# Mutations in a minibinder against a carrier domain-containing protein

The target is a carrier domain-containing protein from Bacillota: MRPETAGGDAMMMGDDVIRDLLVQVCGTREALRPGADLLEEGILDSLAMIDLLEGLEDLGIQIQPTRVPRDAFRTVEGILTLCRQAEKQE

The starting binder is: DSPQVRWTKTLVAENQALLARIQSILAGVDPDSNLGRFHKRAIKLIEKFIPKLKAWFKEAEEEAARNQ

In silico complex, binder last:
């Protein structure tokens, strides 16, 4: 078994896929900056939000915004937590 | 409306307004340009996803009504 830089199992690689999607829909790697407020800084705007939700569904992750607080999308960590929770609700 | 339903309705309204703005911009842009193609993709995304959002907040409203 070989350790990977980001923790190395399928669950950890899932996080990296979600980070890549977030950068893609926001159009900037600033979406991954520690301490970034994606909502206040306008990095994750209304179009990027639906682009993100659609991209997550393509990955098999459904997040219904009627069932989650808006503030969960404020940070990368919050988005990753939502994705992990949605996967376990399967 | 719960805060989550209200936020979802706001997301719908903002993207519907964006759709109208993009359609206006696209009328003045070469559709074969990079900008034209970007706006066409944005339109397709918005038109595809808005019905999903509306279905979700209608479900949430129906759940609230059943719990009365």
């Amino acid at each position: 078994m070989r350790p990977e830089t980001a923790g190395g199992d399928a669950m950890m690689m899932g996080d990296d896929v979600i980070r890549d999607l977030l950068v893609q829909v926001c159009g900037t790697r600033e979406a991954l900056r520690p301490g970034a407020d994606l909502l206040e800084e306008g990095i994750l705007d209304s179009l990027a939000m639906i682009d993100l939700l659609e991209g997550l569904e393509d990955l098999g992750i459904q997040i219904q915004p009627t069932r989650v607080p808006r503030d969960a999308f404020r940070t990368v960590e919050g988005i990753l937590t939502l994705c992990r929770q949605a996967e376990k609700q399967e | 409306d719960s805060p989550q339903v209200r936020w979802t309705k706001t997301l719908v309204a903002e993207n519907q307004a964006l759709l109208a703005r993009i359609q206006s911009i696209l009328a003045g842009v070469d559709p074969d340009s990079n900008l034209g193609r970007f706006h066409k993709r944005a339109i397709k995304l918005i038109e595809k996803f808005i019905p999903k959002l509306k279905a979700w907040f209608k479900e949430a409203e129906e759940e609230a009504a059943r719990n009365q």

Every structure and binding outcome here is predicted, and none is measured.

## Asparagine in place of Glu14

The binder's Glu14 hydrogen-bonds to target Ser46. What happens to binding with asparagine there?

It likely falls far below that of the starting design, which remains the reference. No reliable complex emerges. The shorter, uncharged side chain may give up support that this version of the binder needs.

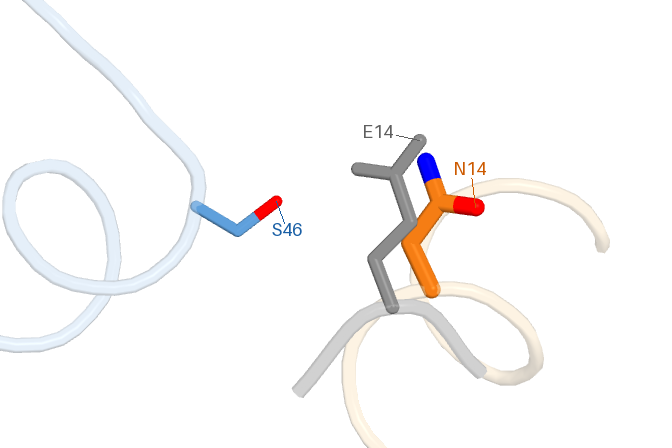
Asparagine (orange) in place of Glu14 (gray), with target Ser46 (blue). Dashes in these pictures mark polar contacts in a single prediction; the description keeps to bonds found in a majority of the models.

## Tyrosine in place of Lys52

The binder's Lys52 forms salt bridges with target Glu54 and Glu57. Is tyrosine likely to strengthen binding?

No, it probably weakens it greatly, and the binder's placement becomes uncertain. A bulky ring may fit poorly against this acidic patch.

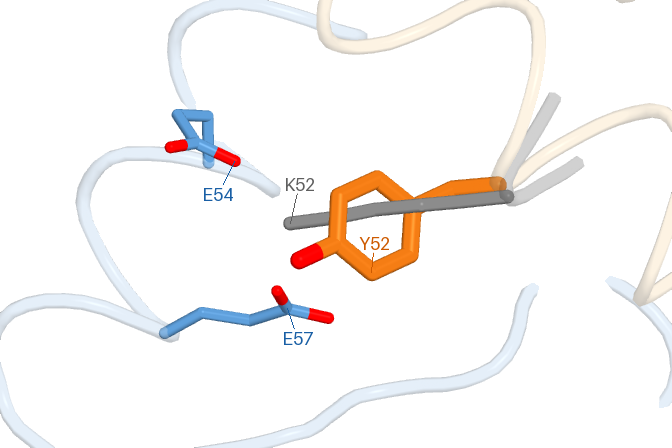
Tyrosine in place of Lys52, overlaid on the reference pose, with target Glu54 and Glu57.

## Leucine in place of Trp7

The binder's Trp7 nestles among target Met49, Pro65, Arg70 and Phe73. Is the leucine variant better, worse or the same as the reference?

Far worse, by prediction, with no convincing bound arrangement. Leucine is hydrophobic too, but presumably too small to fill the indole ring's space.

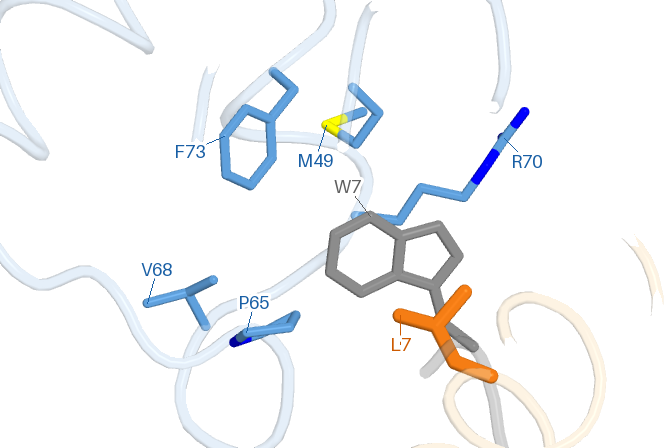
Leucine in place of Trp7, overlaid on the reference pose, with target Met49, Pro65, Arg70 and Phe73.

## Glutamine in place of Lys52, aspartate in place of Glu63

The binder's Lys52 pairs with target Glu54 and Glu57, and its Glu63 with target Arg67. What do these two mutations do to affinity?

They leave predicted affinity about the same. Asp63 keeps its salt bridge, while Gln52 only grazes target Glu57 and Gln62. The binder's Trp7 gains hydrogen bonds to the target backbone at Pro65 and Val68. The lysine's salt bridges seem dispensable in this combination.

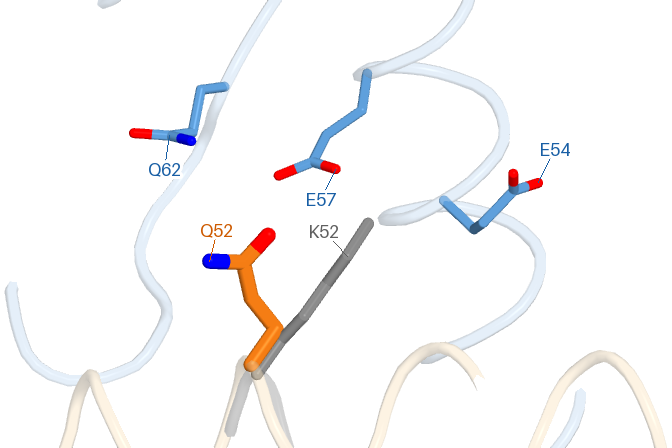
Glutamine in place of Lys52, with target Glu54, Glu57 and Gln62.

## Histidine in place of Gln4

The binder's Gln4 rests on target loop residues Thr66 and Val68. How does histidine affect affinity?

Computed affinity decreases. His4 additionally reaches target Arg67 and Pro69, and the binder's Trp7 gains the same backbone bonds, so the contacts do not explain the loss.

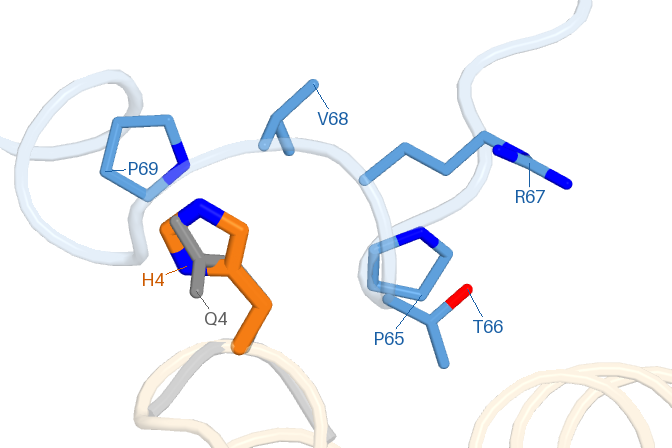
Histidine in place of Gln4, with the target loop from Pro65 to Pro69.

## Lysine in place of Leu11

The binder's Leu11 lies against target Ser46, Met49 and Ile50. With lysine there, does the binder attach better?

No, it is predicted to attach far less well, with no dependable docking. Burying a charge against this largely nonpolar surface is the likely cost.

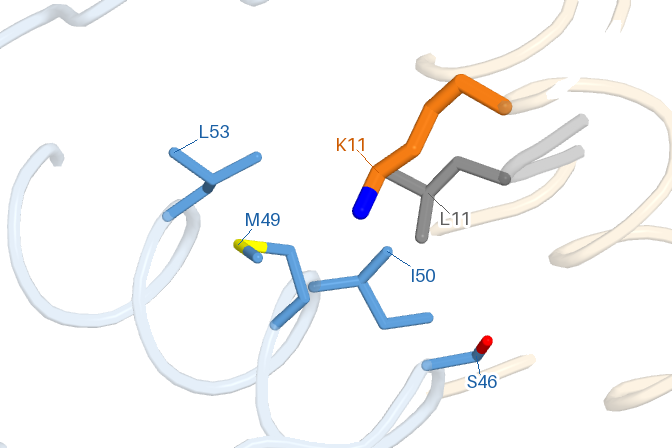
Lysine in place of Leu11, overlaid on the reference pose, with target Ser46, Met49 and Ile50.

## Aspartate in place of Phe49

The binder's Phe49 covers target Ile50, Leu53 and Glu54. What happens to binding in the aspartate variant?

It likely drops sharply, and no clear binding mode remains. A carboxylate is probably unwelcome between hydrophobic side chains and the target's negative Glu54.

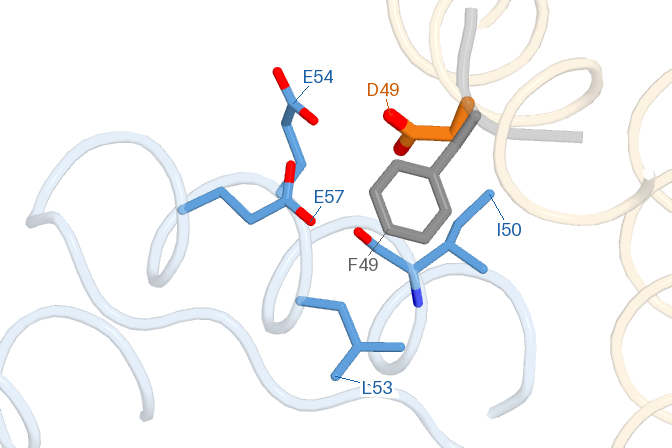
Aspartate in place of Phe49, overlaid on the reference pose, with target Ile50, Leu53 and Glu54.

## Glutamate in place of Trp56

The binder's Trp56 lies along target Gln62, Gln64 and Pro65. Is glutamate likely to strengthen binding?

No, it probably weakens it severely, leaving the complex poorly defined. Beyond removing the ring, the mutation may put a repelling charge near target Glu57.

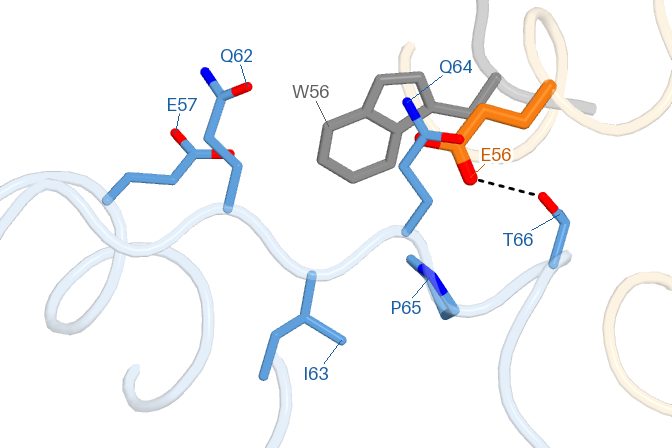
Glutamate in place of Trp56, with target Glu57, Gln62, Gln64 and Pro65.

## Glutamate in place of Gln4, serine in place of Phe49

The binder's Gln4 touches target Thr66 and Val68, and its Phe49 meets target Ile50, Leu53 and Glu54. Is this double variant better, worse or the same?

Better, by prediction, and it becomes the reference. Glu4 keeps both loop contacts, and Ser49 loses only target Leu53. The binder's Trp7 gains its backbone bonds, though those also appear in variants that do not improve. Glutamate may suit the nearby target Arg67, but neither mutation can be credited alone.

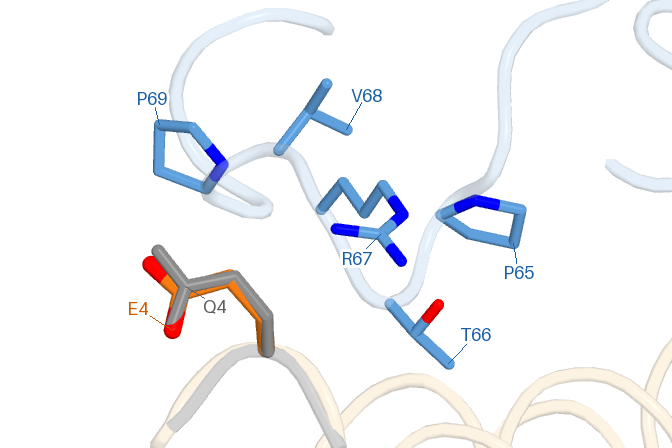
Glutamate in place of Gln4, with target Thr66, Arg67 and Val68.

## Tyrosine in place of Phe38

The binder's Phe38 just brushes target Leu47. What does tyrosine do to affinity?

It leaves modelled affinity essentially alone, so phenylalanine stays. Tyr38 meets that leucine more fully, apparently without adding much.

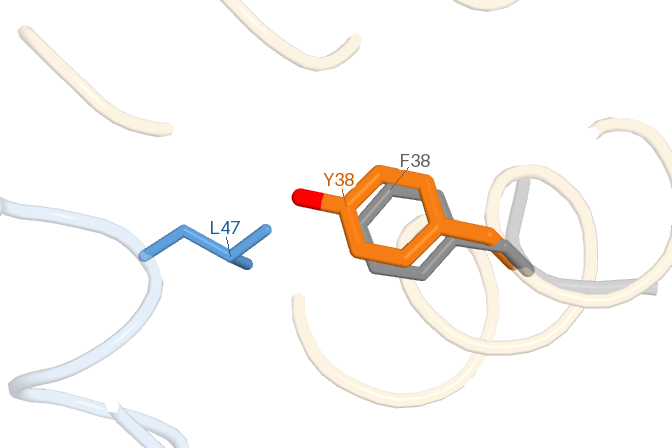
Tyrosine in place of Phe38, with target Leu47.

## Isoleucine in place of Leu45

The binder's Leu45 contacts target Ile50, Asp51 and Glu54. What effect does isoleucine have on affinity?

No discernible effect is predicted, and the reference stands. Ile45 trades target Glu54 for Leu47, suggesting that either hydrophobic shape fits.

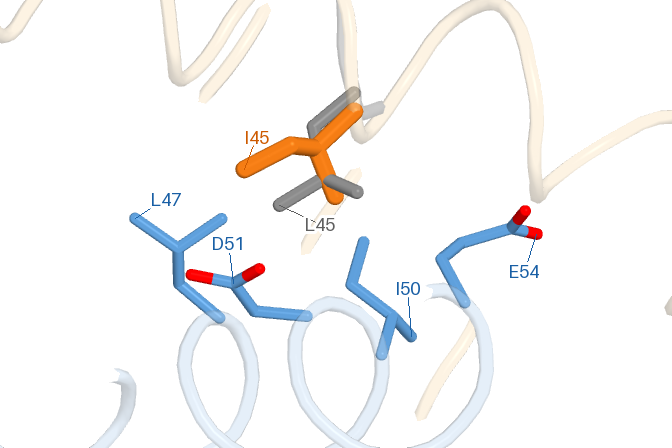
Isoleucine in place of Leu45, with target Leu47, Ile50, Asp51 and Glu54.

## Isoleucine in place of Phe57

The binder's Phe57, on its second helix, scarcely reaches target Thr66. With isoleucine there, does the binder attach better?

Yes, it is expected to, and this variant becomes the reference. Ile57 makes equally marginal contact, so the interface offers no explanation. A better fit between the binder's own helices is one possibility.

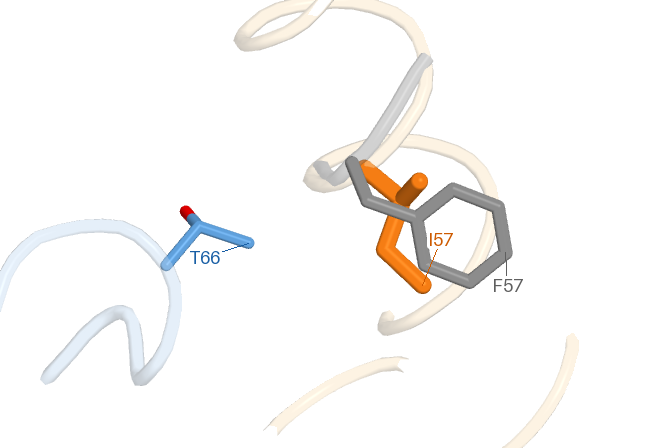
Isoleucine in place of Phe57, with target Thr66.

## Leucine in place of Asn15, arginine in place of Ser24

The binder's Asn15 touches target Ser46 and Ile50 and hydrogen-bonds to that serine's backbone. The binder's Ser24 has no lasting target contact. What happens to binding with both mutated?

It likely stays put, and neither mutation is kept. Leu15 retains the packing without the hydrogen bond, and Arg24 finds no steady partner. Elsewhere, the binder's Trp7 reaches target Pro69, while its Leu11, Glu14 and Leu18 lose packing against target Ile50, Ser46 and Leu47, respectively. Gains and losses may cancel.

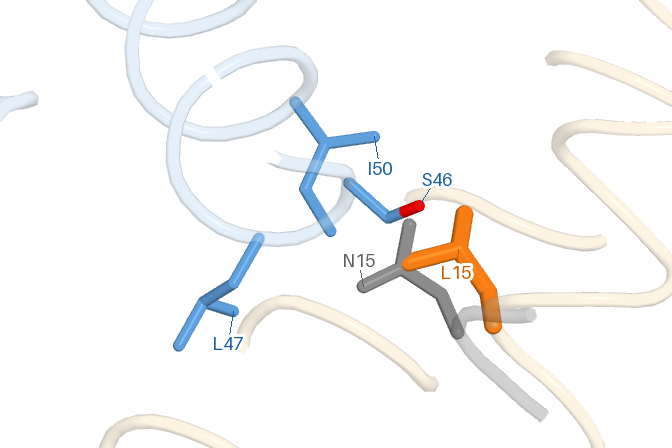
Leucine in place of Asn15, with target Ser46, Leu47 and Ile50.

## Lysine in place of Glu63

The binder's Glu63 forms a salt bridge with target Arg67. Is lysine likely to strengthen binding?

No, it is probably neutral, and glutamate stays. Two positive charges now sit close together without evident penalty, perhaps because water screens them.

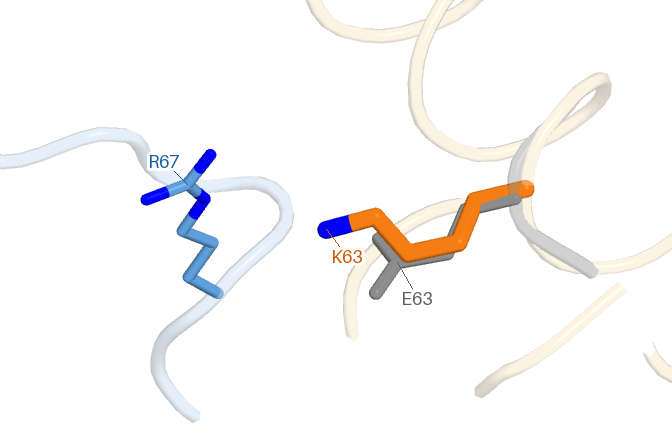
Lysine in place of Glu63, with target Arg67.

## Tyrosine in place of Ile22

The binder's Ile22, on its first helix, makes no consistent contact with the target. Is the tyrosine variant better, worse or the same?

Better in the prediction, making it the new reference. Tyr22 settles against target Leu47. Its longer aromatic side chain probably spans a gap that isoleucine cannot, extending the hydrophobic interface.

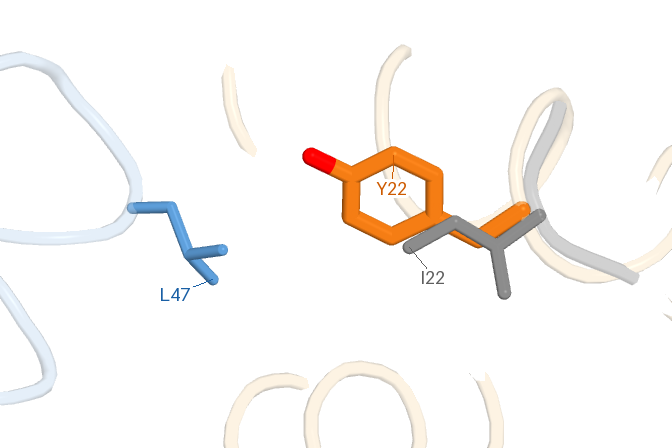
Tyrosine in place of Ile22, with target Leu47.

## Proline in place of Glu4, glutamine in place of Trp56

The binder's Glu4 touches target Thr66 and Val68, and its Trp56 touches target Gln62, Gln64 and Pro65. What does this pair of mutations do to affinity?

Predicted affinity hardly moves, and the reference is unchanged. Pro4 keeps both contacts, while Gln56 retains only target Gln64. A neutral side chain may be tolerated at position 56 where a negative one is not, although proline or the mutations already adopted could be compensating.

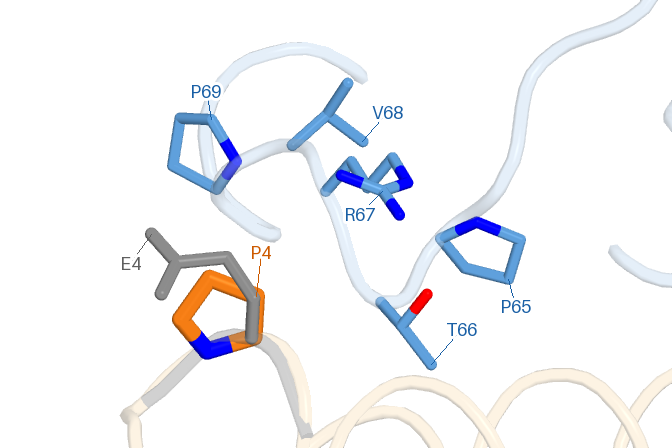
Proline in place of Glu4, with target Thr66, Arg67 and Val68.

## Asparagine in place of Glu14, in the current reference

The binder's Glu14 now both hydrogen-bonds to target Ser46 and rests against it. How does asparagine affect affinity in this setting?

There is no discernible effect on computed affinity, and glutamate is retained. Asn14 preserves the hydrogen bond. The same mutation is very costly in the first trial, so the intervening changes may have made the interface more tolerant.

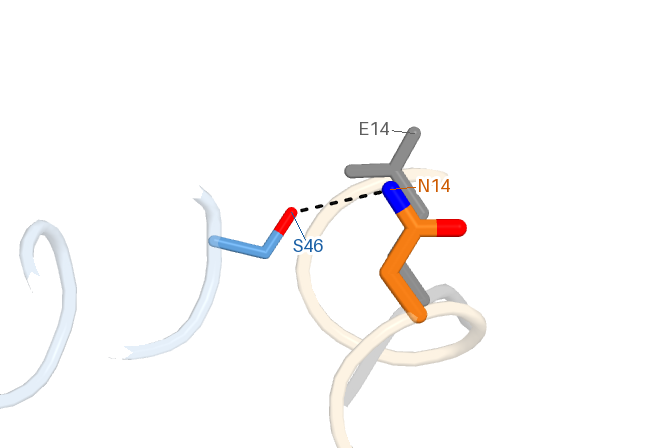
Asparagine in place of Glu14, with target Ser46.

## Which design ranks highest?

The best design carries glutamate in place of Gln4, tyrosine in place of Ile22, serine in place of Phe49 and isoleucine in place of Phe57. It is predicted to bind far better than the start.

Its sequence is: DSPEVRWTKTLVAENQALLARYQSILAGVDPDSNLGRFHKRAIKLIEKSIPKLKAWIKEAEEEAARNQ

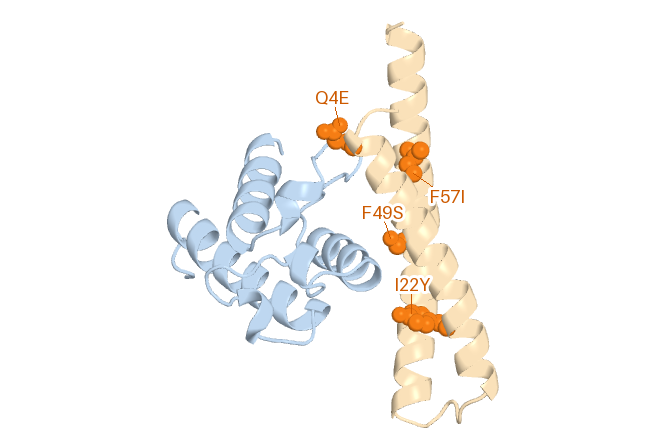
The final complex, with the target pale blue, the binder pale orange and side chains that differ from the start as orange spheres.

## What does this target want from a binder?

The predictions favor hydrophobic cover over target Leu47, Met49, Ile50 and Pro65. On the binder, that means a large aromatic at position 7, a nonpolar side chain at 11 and a tyrosine at 22, supported by Leu18, Ile46, Leu53 and either leucine or isoleucine at 45. The binder's Trp7 and Thr8 also hydrogen-bond to the target's loop backbone, while its Glu14 and Asn15 engage target Ser46. Isoleucine at 57 is favored, as are glutamate at 4 and serine at 49 together, for less evident reasons.

The salt bridges from binder positions 52 and 63 appear optional, and tolerance for asparagine at 14 depends on the rest of the sequence. The predictions disfavor histidine at 4, leucine at 7, lysine at 11, tyrosine at 52, and acidic side chains at 49 or 56, near the target's own glutamates.